A minibinder against a DUF2958 domain-containing protein

The surface covered by the binder on this target, a DUF2958 domain-containing protein from Sphingomonadaceae, was built around a patch of largely nonpolar strands and loops, bordered by acidic and basic side chains. The 93-residue starting minibinder laid its first helix across the patch, with its second helix against neighbouring loops and its first strand near the rim. All structures and binding effects described here were predicted, and none was measured.

Target sequence: MEWTSLIRPQQLQQLIINHETQQPLKGTRREIDFQPVVALHIPDTYCLWLLSEVDNEGMAFGLCQIQVAEIGSVWLPEVADLDLNGVRVTEDETFRAQRTLSEYAALAKRNGGLLLL

Starting binder: GPKMVLKKKILDKKSWEWVEEPEYPKEYWKKITRKAMKLLKLLAKELGEEPITQARELLKIMKELNKEKPGLWIEDAEEYVRLVKERYEELLQ

Modelled complex:
Amino acid sequence: MEWTSLIRPQQLQQLIINHETQQPLKGTRREIDFQPVVALHIPDTYCLWLLSEVDNEGMAFGLCQIQVAEIGSVWLPEVADLDLNGVRVTEDETFRAQRTLSEYAALAKRNGGLLLL
Amino acid sequence: GPKMVLKKKILDKKSWEWVEEPEYPKEYWKKITRKAMKLLKLLAKELGEEPITQARELLKIMKELNKEKPGLWIEDAEEYVRLVKERYEELLQ
Repeated sequence: MEWTSLIRPQQLQQLIINHETQQPLKGTRREIDFQPVVALHIPDTYCLWLLSEVDNEGMAFGLCQIQVAEIGSVWLPEVADLDLNGVRVTEDETFRAQRTLSEYAALAKRNGGLLLL
Repeated sequence: GPKMVLKKKILDKKSWEWVEEPEYPKEYWKKITRKAMKLLKLLAKELGEEPITQARELLKIMKELNKEKPGLWIEDAEEYVRLVKERYEELLQ
């Protein structure tokens, strides 16, 4: 299982850098509300992950939309293993963040989800 | 700009006050991810292969069901999907 294959190498590097930057700031007023670096999705569906951080094992942080859009952690090895009759989670390489992660979460809460990607 | 990362609040059953969600270990989030993947598999199996045309209606149904039965999708994904399917099929009639 290769969760690292979900994400282009440069974006993966940025996710790891964000995680490392955040680690000493957690629990302080200096915590950073990053813009998401990558969007993962099941193509042609509403299923979406907007990720801002990942550690070296595949524990990512971001916004996950399956039944509701919520901020939290996600274990990417399980995402990489998903197979819906041959349909897999893939990166939406056209994604360009326009907002911070918390702003996306607020937008999702107001609108009942993110359907603009 | 730099902002605080959002922290969830949960209802403490003993005090009936909203408190910050405690930090959870990686094993908790691995479990939540596995439950979410199981839910996706069940939704695809029961509701077919055209989720795009269904997306707005399914999100609306699930948002309402989450309010009525908080945590059901984690505790019993089969029952959760059965209810989603029932409501979706009623909507289509």

Each design was made by swapping residues in the baseline, the best binder up to that point, and was then compared with it.

1. W29→V/Y80→S changed a first-helix tryptophan that lay against target M59, G72 and S73, and a third-helix tyrosine that grazed target Q67. The pair was expected to weaken binding and was not kept. The binder shifted, V29 met target M59, S73 and V74, and S80 made no lasting contact. Valine probably covered this strand surface less well than the broad indole ring, although either swap could have been responsible.

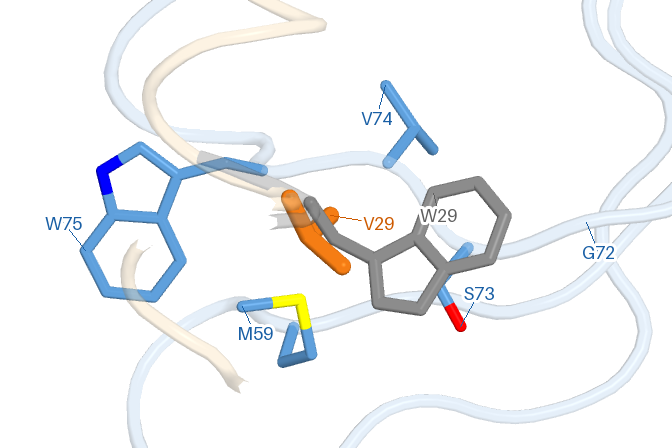
W29→V, with the old side chain in gray, the new one in orange, and target M59, G72, S73, V74 and W75 in blue. Dashes in these pictures mark polar contacts in a single prediction; the text follows the consensus of the predictions, so the two can differ.

2. K30→W/P51→N replaced two first-helix residues, a lysine resting on target W75 and a proline brushing target D44, T45 and Y46. In the prediction, the swaps seemed to diminish affinity greatly, and the baseline stood. No reliable bound arrangement emerged. A flexible lysine can lay its methylene groups along an aromatic ring, a fit that rigid tryptophan may not have reproduced.

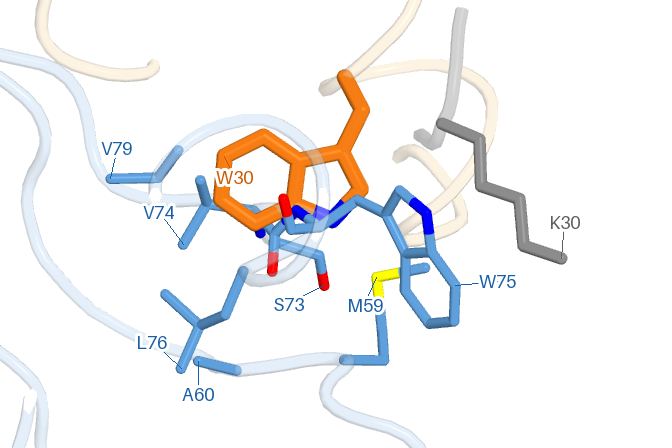
K30→W, overlaid on the baseline pose, near target M59, V74, W75 and L76.

3. W29→T/M37→Y altered the tryptophan over target M59, G72 and S73, and a first-helix methionine lodged against target E78, V79 and L82. The result was likely a far poorer binder than the baseline and was set aside. It could not be placed with confidence. Threonine may have left the strands uncovered, while tyrosine may have crowded a space suited to a pliable chain.

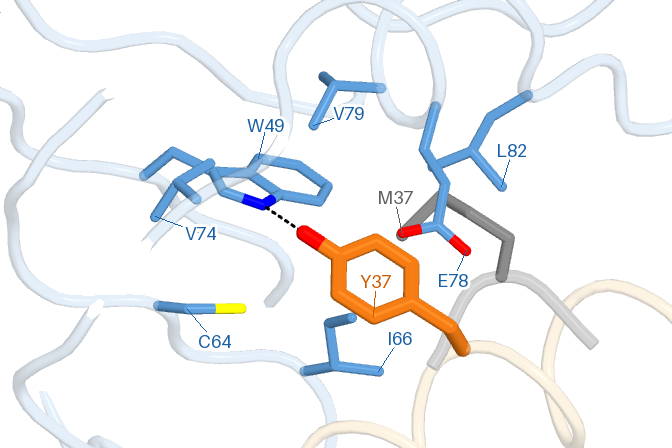
M37→Y among target W49, I66, E78, V79 and L82.

4. M4→K/Y80→W exchanged a first-strand methionine touching target R29 and the tyrosine at the fringe of target Q67. In this variant the modelled interaction was weakened, so neither swap was retained. The binder moved, and W80 settled against target Q67 while K4 found no steady partner. Repulsion between the new lysine and target R29 was one possible cause.

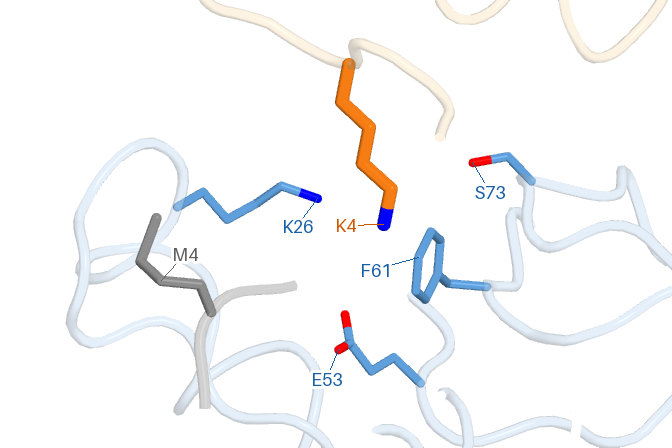
M4→K, with the old binder overlaid on the new pose, near target K26, E53, F61 and S73.

5. K26→S/T33→W fell within the first helix. Binder K26 had formed salt bridges with target D55 and E57 and touched M59, while binder T33 had hydrogen-bonded to the backbone of target W75 and touched E78. Edited this way, the binder was predicted to bind far less strongly, and the design was dropped. With no dependable pose, the loss of those polar links and the added bulk were only candidate explanations.

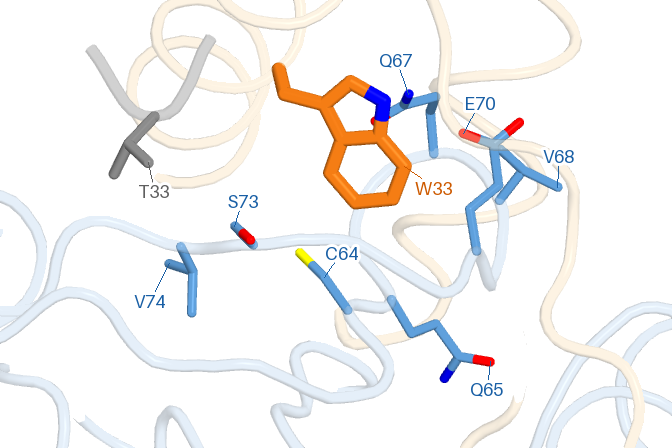
T33→W, overlaid on the baseline pose, near target C64, Q65, S73 and V74.

6. K26→R/T33→W/R56→Y changed the same salt-bridging lysine and hydrogen-bonding threonine, plus a second-helix arginine lying on target L115. Carrying these swaps, the binder was severely impaired in predicted binding, and the baseline remained. R26 preserved the salt bridges, and Y56 touched target G113 and L115. W33 reached target W49, C64 and I66 and bonded to the backbone of S73 instead of W75. Its bulk may have unseated its neighbours, since binder W29 lost target G72 and binder M37 lost target V79.

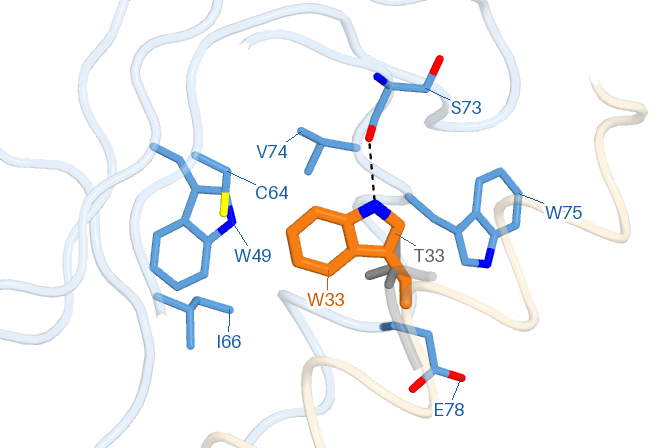
T33→W among target W49, C64, I66, S73 and W75.

7. L6→K/T33→W replaced a first-strand leucine that had no stable contact and the threonine bonded to target W75. The combination was expected to weaken binding greatly and was discarded. In a shifted pose, K6 only skimmed target K26 and F61, while W33 made the same contacts as in the previous design, with the same losses nearby. That recurrence suggested tryptophan was too large here, although it was never tried alone.

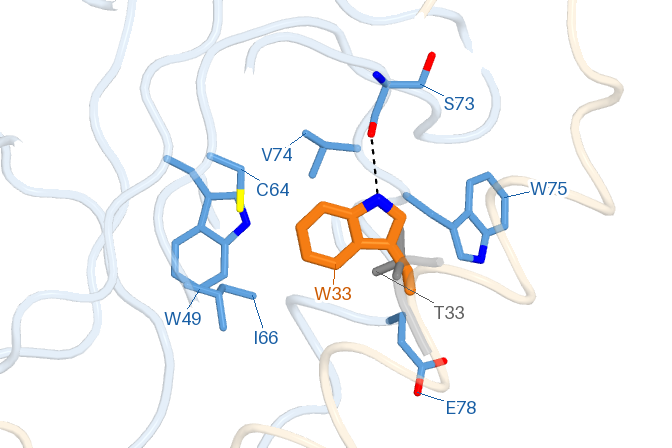
T33→W beside target W49, I66, V74, W75 and E78.

8. P51→Y/L59→E changed the proline bordering target D44, T45 and Y46, and a second-helix leucine set against target Y46 and L115. The swaps seemed to leave computed affinity about intact and were not adopted. The binder shifted, with Y51 grazing target C47 and L84 and E59 still touching target Y46. The methylene groups of glutamate may have stood in for part of the leucine.

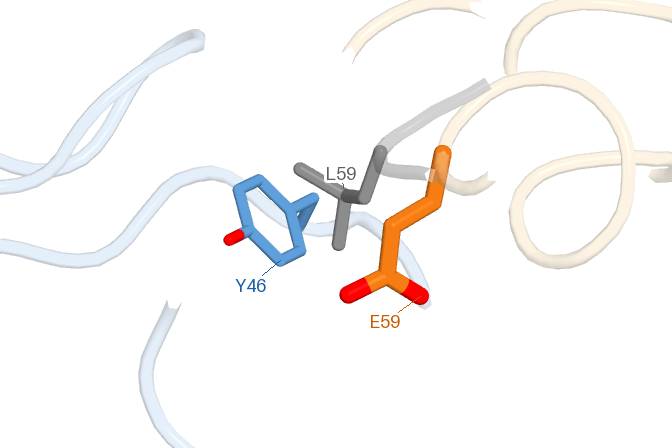
L59→E and target Y46, with the old binder overlaid on the new pose.

9. M4→L/K7→L/K41→Y altered the methionine on target R29, a first-strand lysine just reaching target G27, and a first-helix lysine lying along target L82 and L84. This was likely a much poorer binder than the baseline, and it went no further. No trustworthy pose was obtained. A stiff ring may have fitted badly against the target leucines, but the strand swaps could also have contributed.

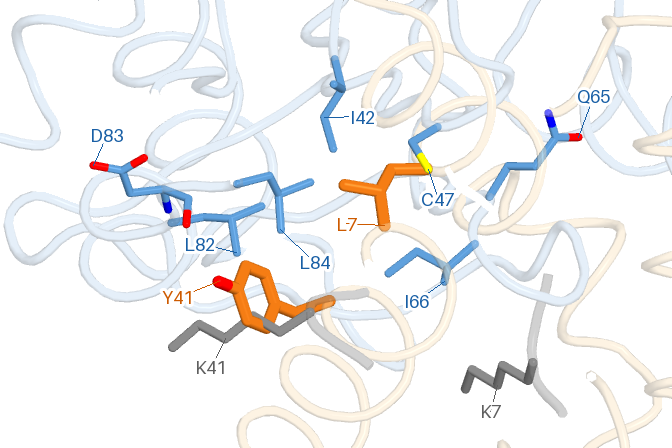
K41→Y and K7→L, overlaid on the baseline pose, with target I42, C47, L82 and L84.

10. K14→G/I52→A trimmed a second-strand lysine without a steady partner and a first-helix isoleucine that touched target D44. In this variant the predicted interaction was strengthened, and it became the baseline. G14 lay just within reach of target A106, K109 and R110, and A52 made no lasting contact. As the binder shifted, its L6 formed a backbone-to-backbone hydrogen bond with target G27, its V5 met the same glycine, and its I10 met target A105. The smaller residues may have helped indirectly, by letting the first strand settle.

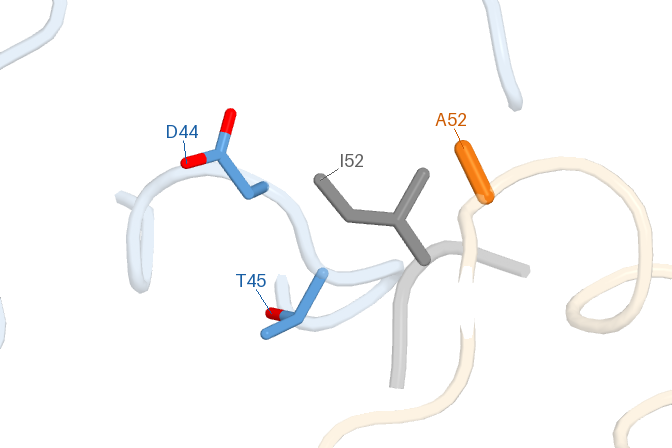
I52→A beside target D44 and T45.

11. K13→D/L40→I changed a loop lysine that grazed target R110 and a first-helix leucine now resting on target I42, C47 and L82. So edited, the binder was predicted to bind more strongly, and both swaps were carried forward. I40 kept those partners and added target W49, I66 and L84, while binder K63 bonded to the backbone of target K109. Isoleucine's branching probably suited this hydrophobic hollow. D13 still only brushed target R110, but the reversed charge may also have helped.

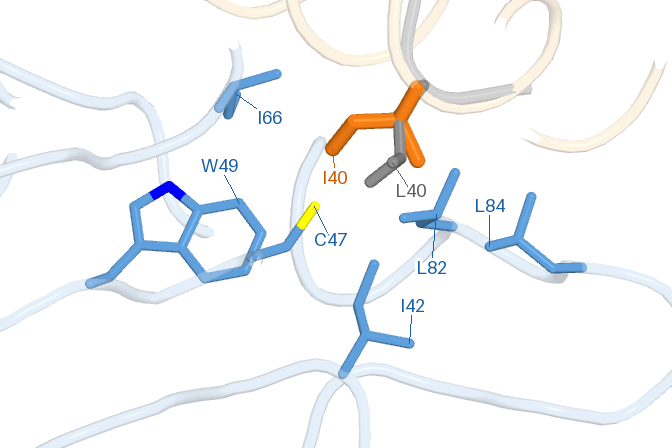
L40→I among target I42, C47, W49, I66, L82 and L84.

12. P51→I/L58→R replaced the proline, by now in slight contact with target D44, and a second-helix leucine with no regular partner. With these swaps, the binder was greatly impaired in computed binding, and the baseline held. Its placement was too uncertain for contacts to explain the result. Arginine may have brought a poorly accommodated charge close to target Y46.

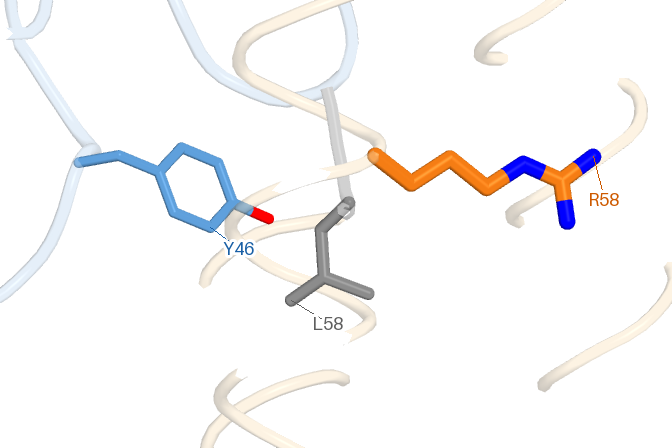
L58→R, overlaid on the baseline pose, near target Y46.

13. K26→R/K30→L exchanged the lysine paired with target D55 and E57 and the lysine on target W75. The swaps were expected to weaken binding sharply and were not kept. No convincing pose was found. Because R26 had maintained the salt bridges in design 6, suspicion fell more on L30, which lacked the reach and charge of lysine.

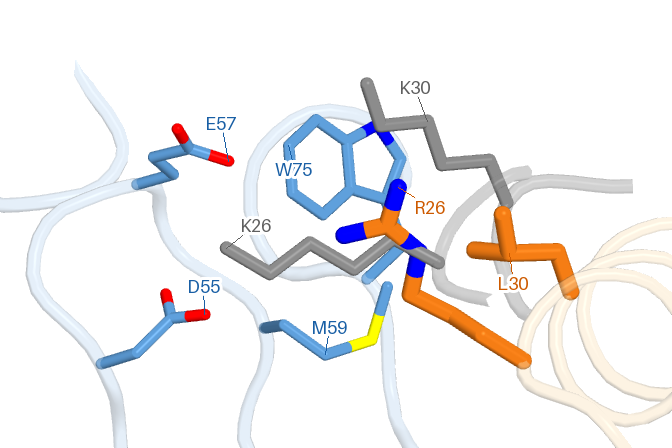
K26→R and K30→L with target D55, E57, M59 and W75.

14. K26→M/E50→M/P51→M changed three first-helix residues: the lysine bridging to target D55 and E57, a glutamate with no steady contact, and the proline near target D44. Together they seemed to enhance predicted affinity, giving a new baseline. M26 gave up the salt bridges but stayed on target M59, and M50 remained unengaged. M51 lay against target T45 and Y46, and binder L58 also reached that tyrosine. Better nonpolar coverage of this loop may have outweighed the lost charge pairs and the loss of the binder's K63 hydrogen bond.

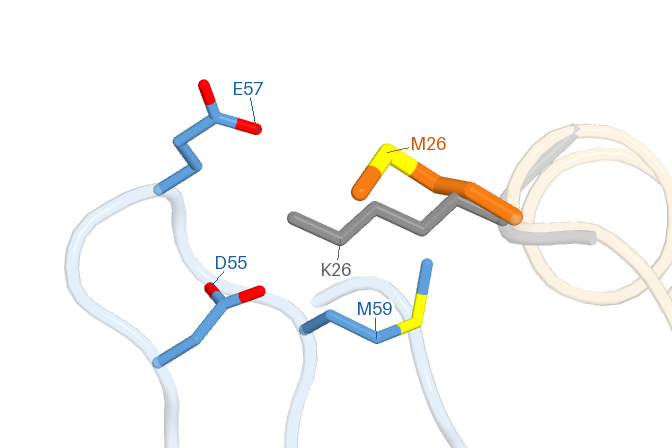
K26→M beside target D55, E57 and M59.

15. L6→H/K30→M altered the leucine that was backbone-bonded to target G27 and lay against T28 and R29, along with the lysine on target W75. The product was likely a far poorer binder than the baseline and was set aside. Like the other designs that replaced binder K30, it had no reliable pose. Since methionine is also long and flexible, the lysine's charge may have mattered, though histidine could equally have disturbed the strand.

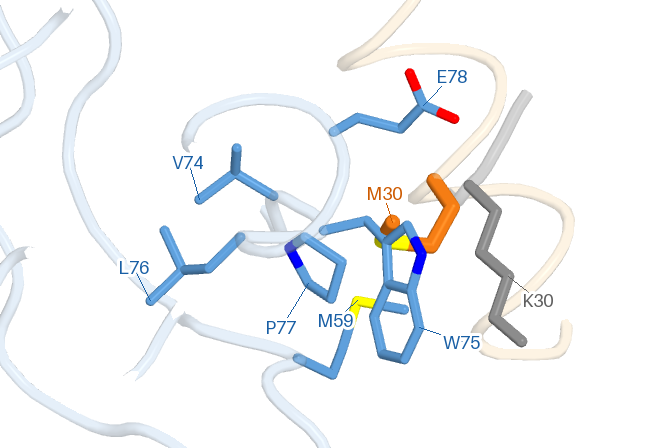
K30→M, overlaid on the baseline pose, near target M59, W75, P77 and E78.

16. G14→N/A52→I enlarged the glycine bordering target A106, K109 and R110, and the alanine now grazing target D44. In this variant the modelled interaction was weakened, and the baseline was retained. N14 hydrogen-bonded to target R110 and I52 returned to target D44, while binder M62 took the place of L58 on target Y46. The contacts did not readily explain the decline, but it agreed with design 10 in suggesting that at least one of these positions was better small.

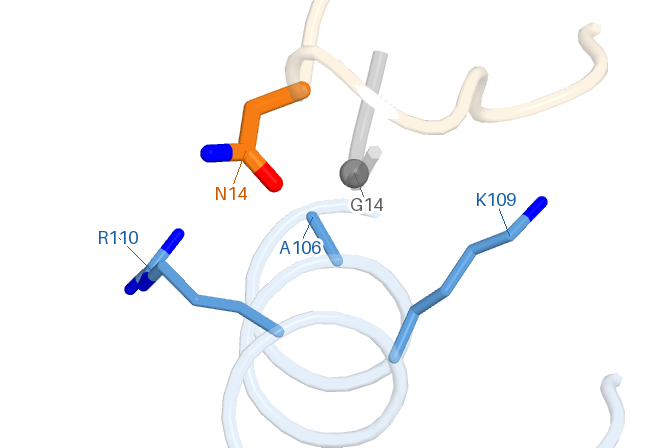
G14→N beside target A106, K109 and R110.

The best binder overall was design 14, which carried K13→D/K14→G/K26→M/L40→I/E50→M/P51→M/I52→A. It was predicted to bind far better than the starting binder, and its interface was modelled with confidence.

Final binder: GPKMVLKKKILDDGSWEWVEEPEYPMEYWKKITRKAMKLIKLLAKELGEMMATQARELLKIMKELNKEKPGLWIEDAEEYVRLVKERYEELLQ

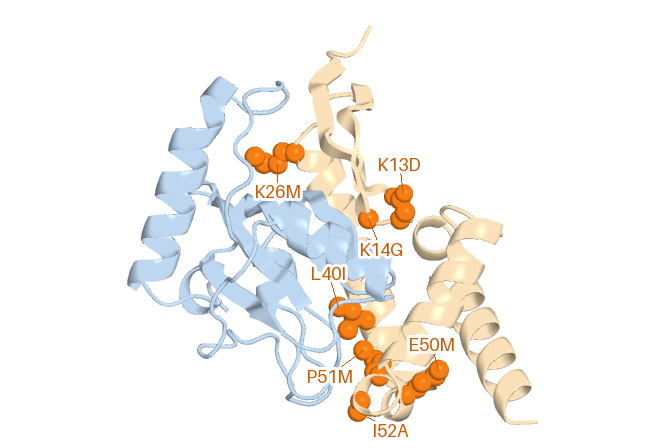
The final complex, with the target in pale blue, the binder in pale orange, and side chains that differ from the start as orange spheres.

Against this target, the predictions favoured a first helix with closely fitted, mostly nonpolar contacts. Binder W29 covered target M59, G72 and S73, flexible M37 met target V79 and L82, and branched I40 occupied the hollow around target W49 and I66. They also favoured a small hydrogen-bonding threonine at binder position 33 and lysine at 30, both on target W75. Position 26 could do without its salt bridges when methionine kept the contact with target M59.

Around that core, the favoured design gathered nonpolar M51, A55, L58 and L59 on target Y46 and kept positions 14 and 52 small. Its L6 backbone bonded to target G27, while its K8 and D12 paired with target D33 and K109, respectively. The predictions argued against tryptophan at binder position 33, small residues at 29 and replacement of K30, and more tentatively against tyrosine at 37 or 41 and arginine at 58. Because every design combined swaps, each of these preferences remained an inference.